Interviewer: A tyrosine sits in a loop of our target, a 2Fe-2S iron-sulfur cluster-binding protein from Bacillaceae, with acidic residues just before it and basic ones just after.

The target sequence is: MKKDASARKDSFPSAPIEKKKPQKRPMKSVRPDVKNQRIVLSQKGNKYYVQPEKGKVLLDAALKQSQDVDYKCRKGTCGKCAVTVESGKDWLMPPSEREQSRLKEQVNKGVRLACQAVTR

The starting design, a 94-residue minibinder, is: SIELPRLERAEDIDALMEALSDIEELIEEGPEGQREVVRHYSVRNLRRARRNVRRWFRRNYRRLSRFNRRRVRDLIRDLRKLIRILRRLRRIFN

How do they meet?

Designer: The binder's first and fourth helices lie against that loop, and both reach the tyrosine, Tyr71. All structures and binding effects here are computed, and none has been tested experimentally.

Interviewer: What does D14F do in the first helix?

Designer: The binder's Asp14 rests against target Tyr71, hydrogen-bonds to it and forms a salt bridge with target Arg74. The change is expected to hurt badly. No reliable binding arrangement emerges, probably because phenylalanine can supply neither polar interaction.

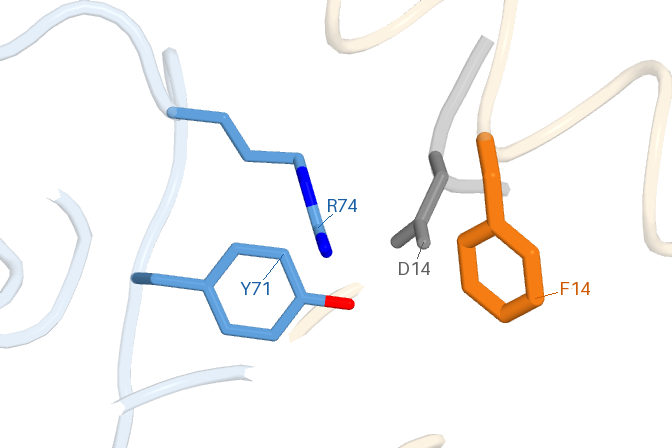
D14F is overlaid on the earlier pose near target Tyr71 and Arg74, with the old side chain gray, the new one orange and target residues blue. These views use one predicted model apiece and draw its polar contacts as dashes; the discussion ignores those that don't recur across predictions.

Interviewer: And F67L, in the fourth helix?

Designer: The binder's Phe67 lies against target Leu63, Asp68, Val69 and Tyr71. Leucine is expected to hurt a great deal, leaving the binder's placement uncertain. Though hydrophobic, it may not cover this patch as a flat ring does.

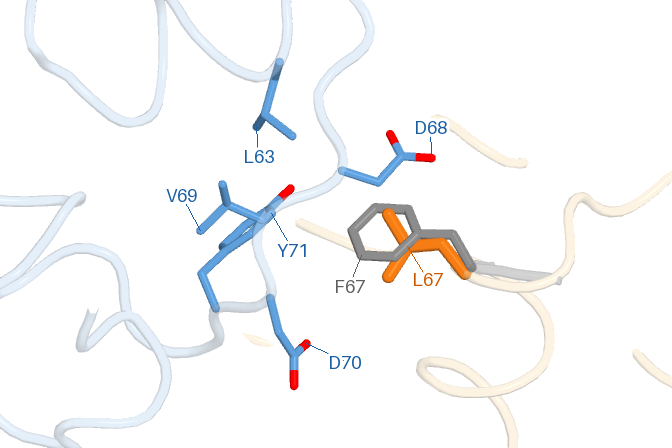
F67L is overlaid on the earlier pose beside target Leu63, Asp68, Val69 and Tyr71.

Interviewer: What about M17L?

Designer: Met17, in the first helix, leans on target Lys72. This change is expected to hurt severely, and the complex is no longer well defined. Perhaps leucine's shorter, branched shape fits poorly along the lysine's carbon chain.

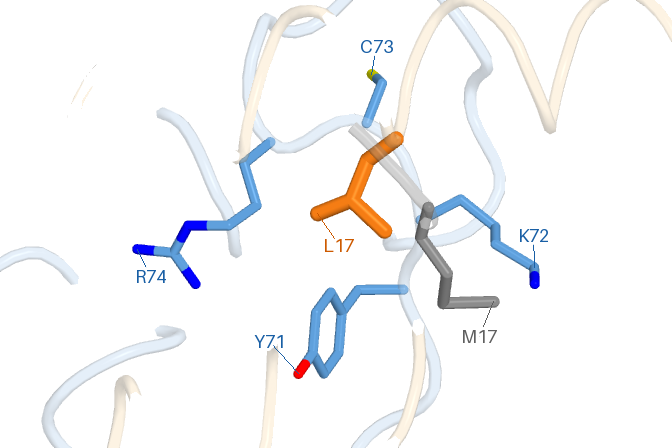
M17L appears with target Tyr71, Lys72, Cys73 and Arg74.

Interviewer: One turn along, how does S21D fare?

Designer: The binder's Ser21 touches target Cys73. Aspartate is expected to hurt greatly, with no dependable pose. Despite the target's nearby lysines, this spot may be too confined for a larger, charged group.

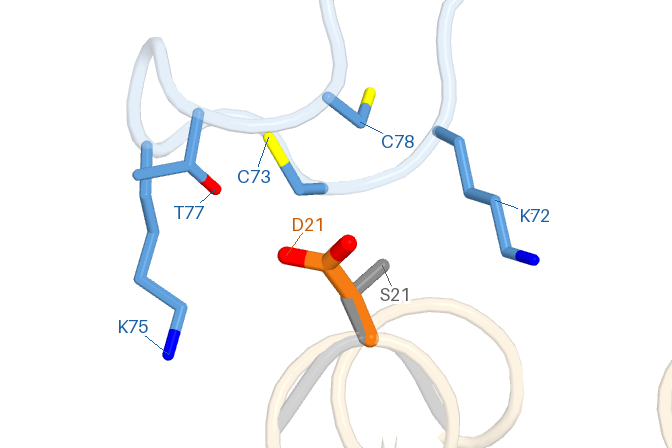
S21D is laid onto the earlier pose near target Lys72, Cys73, Lys75 and Thr77.

Interviewer: What happens with R71E?

Designer: The binder's Arg71, in the fourth helix, lies against target Tyr71 and hydrogen-bonds to it. Reversing the charge is expected to hurt sharply. The docking becomes uncertain, plausibly because glutamate lacks arginine's reach and hydrogen-bond donors.

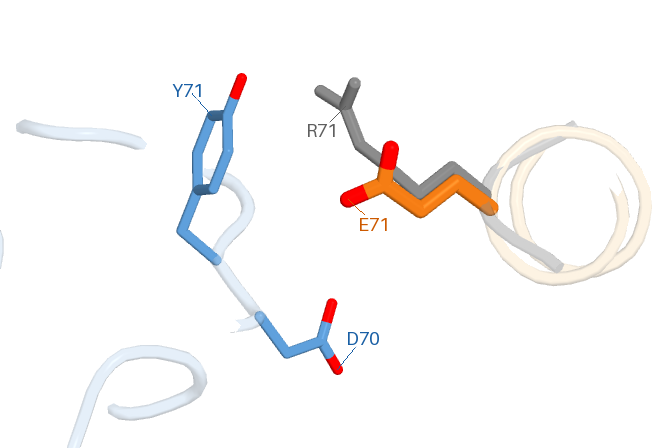
R71E is superimposed on the earlier pose beside target Asp70 and Tyr71.

Interviewer: And F67Q?

Designer: This replaces the ring covering the target patch from Leu63 to Tyr71. It is expected to hurt heavily, and no convincing complex forms. A polar amide is probably a poor substitute for that broad nonpolar face.

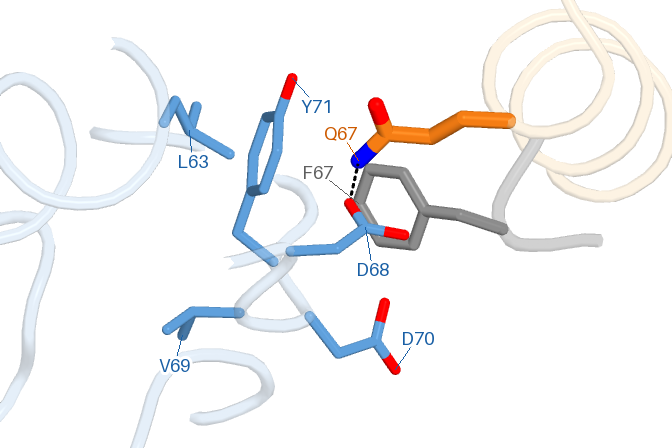
F67Q is shown with target Leu63, Asp68, Val69 and Tyr71.

Interviewer: How about R71A?

Designer: Alanine removes the binder arginine's hydrogen bond and packing with target Tyr71. That is expected to hurt badly, again without a trustworthy pose. Since a neutral residue also fares poorly, the arginine's own contacts seem to matter.

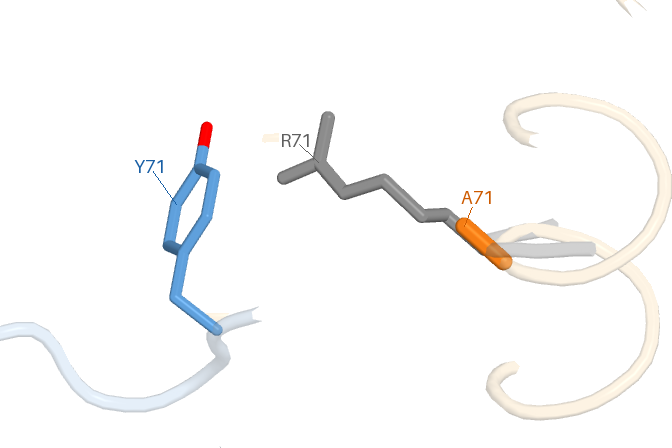
R71A is overlaid on the earlier pose next to target Tyr71.

Interviewer: What does D78N do?

Designer: Asp78, in the fourth helix, forms a salt bridge with target Lys72. Asparagine is expected to hurt greatly, and the binder has no clear placement. The two side chains are similar in size, which points to the lost charge.

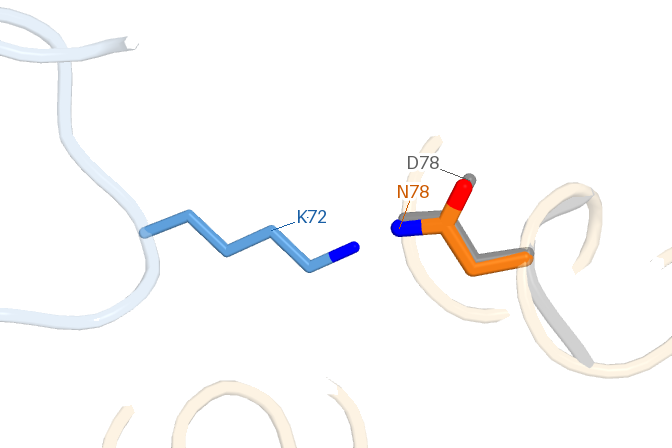
D78N is laid onto the earlier pose beside target Lys72.

Interviewer: Back in the first helix, what about E18S?

Designer: The binder's Glu18 rests on target Lys75. Serine is expected to help, so this variant replaces the starting design as the current lead. Ser18 only grazes target Lys72, Cys73 and Lys75. Those contacts don't explain the gain, though a smaller side chain may give the loop room.

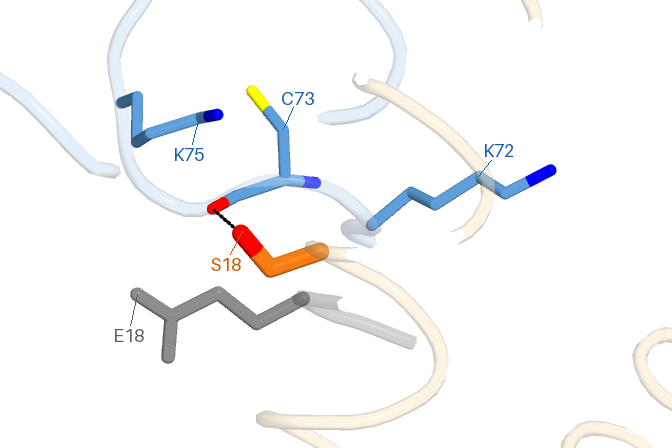
E18S appears with target Lys72, Cys73 and Lys75.

Interviewer: With Ser18 carried forward, what does E11G do?

Designer: Glu11, also in the first helix, has no consistent contact with the target. The change is expected to hurt considerably. Glycine makes no lasting contact either, while binder Ser21 now touches target Lys72. The contacts offer no explanation, but glycine's flexibility could destabilize the helix.

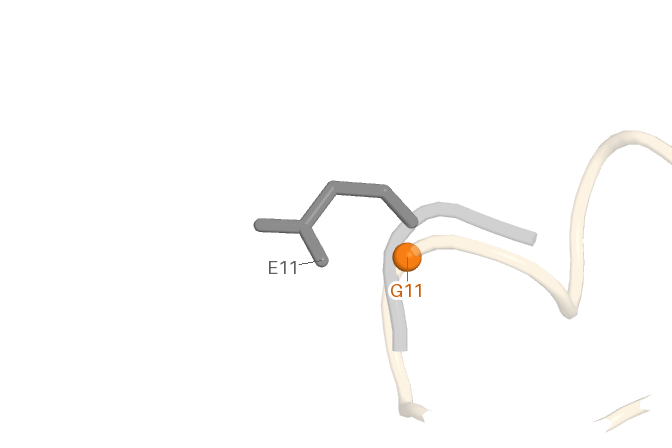
E11G is shown with no target residue close enough to draw.

Interviewer: And F67M?

Designer: In the current lead, Phe67 still covers target Leu63, Asp68, Val69 and Tyr71. Methionine is expected to hurt a lot. It loses Val69 while keeping the others, suggesting that a flexible chain fills the patch less completely than a ring.

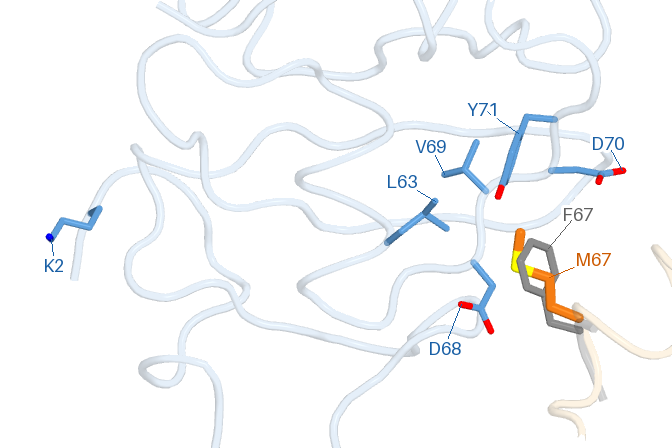
F67M is shown near target Leu63, Asp68, Val69 and Tyr71.

Interviewer: What comes of S18Q?

Designer: The binder's Ser18 just brushes target Lys72, Cys73 and Lys75. Glutamine is expected to hurt severely, and the pose becomes unreliable. A long side chain may crowd the loop, a cost the original glutamate perhaps partly offset through attraction to the lysines.

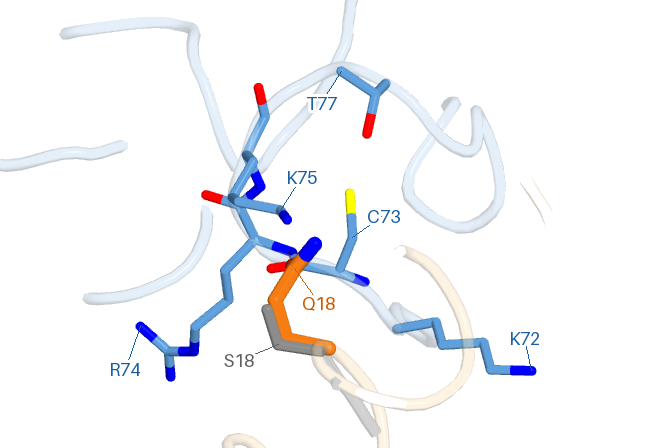
S18Q is overlaid on the earlier pose near target Lys72, Cys73 and Lys75.

Interviewer: How does M17F fare?

Designer: The binder's Met17 still leans on target Lys72. Phenylalanine is expected to help, and it joins Ser18 in the current lead. The ring keeps that contact, and the binder shifts. Its Ser18 gains a backbone hydrogen bond with target Lys75, its Ser21 trades contact with target Cys73 for a hydrogen bond to Thr77, and its Glu24 loses a salt bridge to Lys72. A flat ring may support the lysine's chain better than methionine or leucine, although the shift could also contribute.

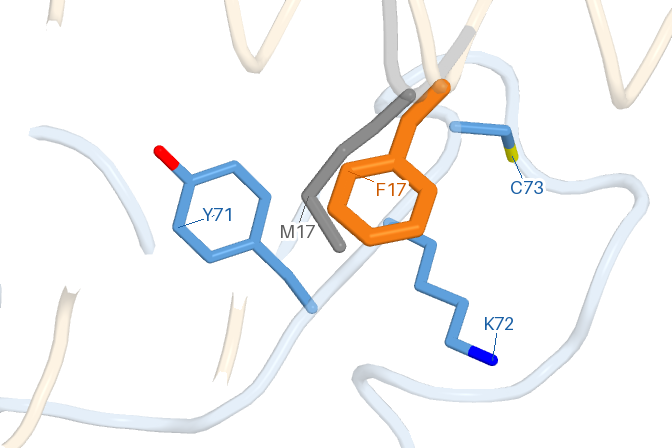
M17F appears beside target Tyr71, Lys72 and Cys73.

Interviewer: What does F67M do in this shifted pose?

Designer: The binder's Phe67 retains its contacts with target Leu63, Asp68, Val69 and Tyr71. Once more, methionine is expected to hurt greatly. Binder Arg71 gains a hydrogen bond to the Tyr71 backbone, but the Val69 contact disappears, as does binder Glu25's salt bridge to target Lys75. Losing Val69 in both settings supports the idea that full coverage matters.

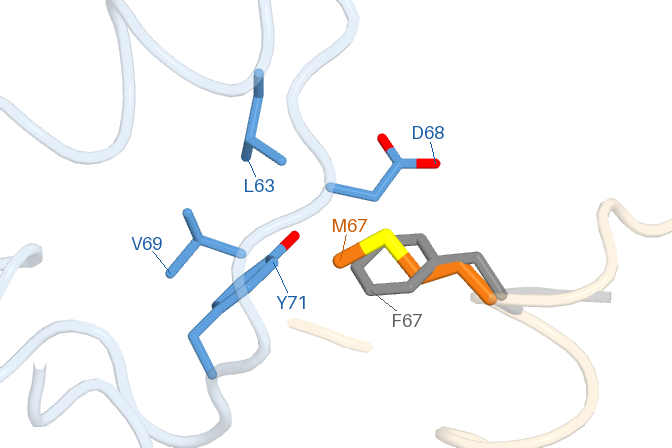
F67M is shown with the old binder laid onto the new pose, near target Leu63, Asp68, Val69 and Tyr71.

Interviewer: And R70K?

Designer: The binder's Arg70, in the fourth helix, makes only glancing contact with target Asp70. Lysine is expected to make little difference, so the current lead stays. It forms a salt bridge with Asp70 but also sits near target Lys44, and the attraction and repulsion may cancel.

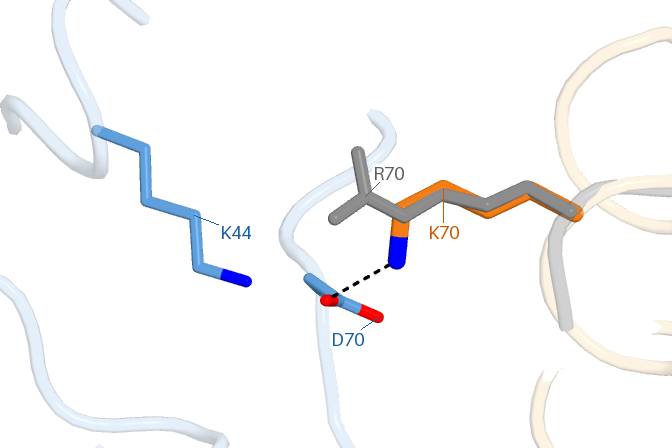
R70K appears with target Lys44 and Asp70.

Interviewer: What about D22H?

Designer: Asp22, in the first helix, forms a salt bridge with target Lys75. Histidine is expected to hurt badly. No credible pose remains, probably because a bulkier, mostly neutral ring cannot replace that charge pairing.

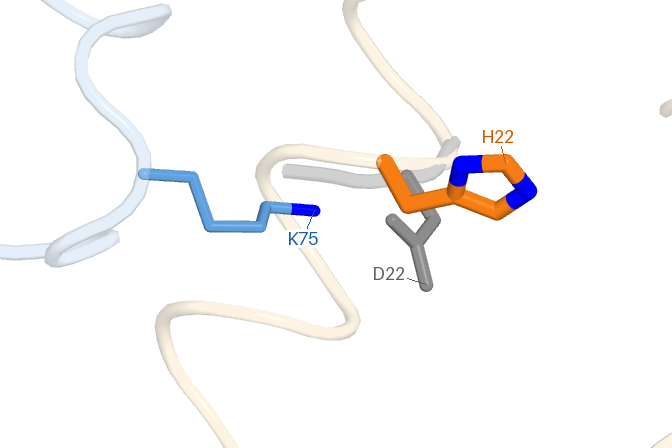
D22H is laid onto the earlier pose beside target Lys75.

Interviewer: Which design comes out best overall?

Designer: The one carrying E18S and M17F, which together are expected to help greatly compared with the start. Its interface is predicted with confidence.

Its sequence is: SIELPRLERAEDIDALFSALSDIEELIEEGPEGQREVVRHYSVRNLRRARRNVRRWFRRNYRRLSRFNRRRVRDLIRDLRKLIRILRRLRRIFN

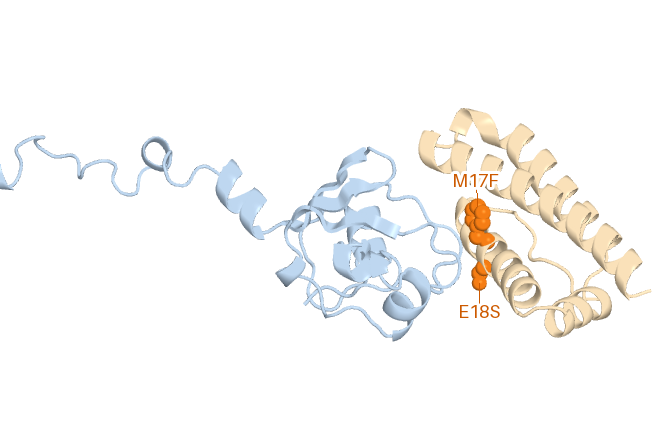
The final complex shows the target in pale blue and the binder in pale orange, with the E18S and M17F side chains as orange spheres.

Interviewer: So what does this target want from a binder?

Designer: The predictions favor surrounding target Tyr71 with the binder's Asp14, Arg71 and Phe67: an acid that also pairs with target Arg74, a long hydrogen-bond donor, and a ring that extends to target Leu63 and Val69. They favor acids facing the target's lysines, with Asp78 at Lys72, and Asp22 and Glu25 at Lys75, though Glu25 is never varied. Binder position 17 does best with an aromatic ring against Lys72, and positions 18 and 21 with small serines beside the loop.

They disfavor removing the binder's charges at 14, 22, 71 or 78, replacing the ring at 67, and placing leucine at 17, glutamine at 18 or aspartate at 21. Glycine at binder position 11 is also expected to hurt, even though it has no consistent contact with the target.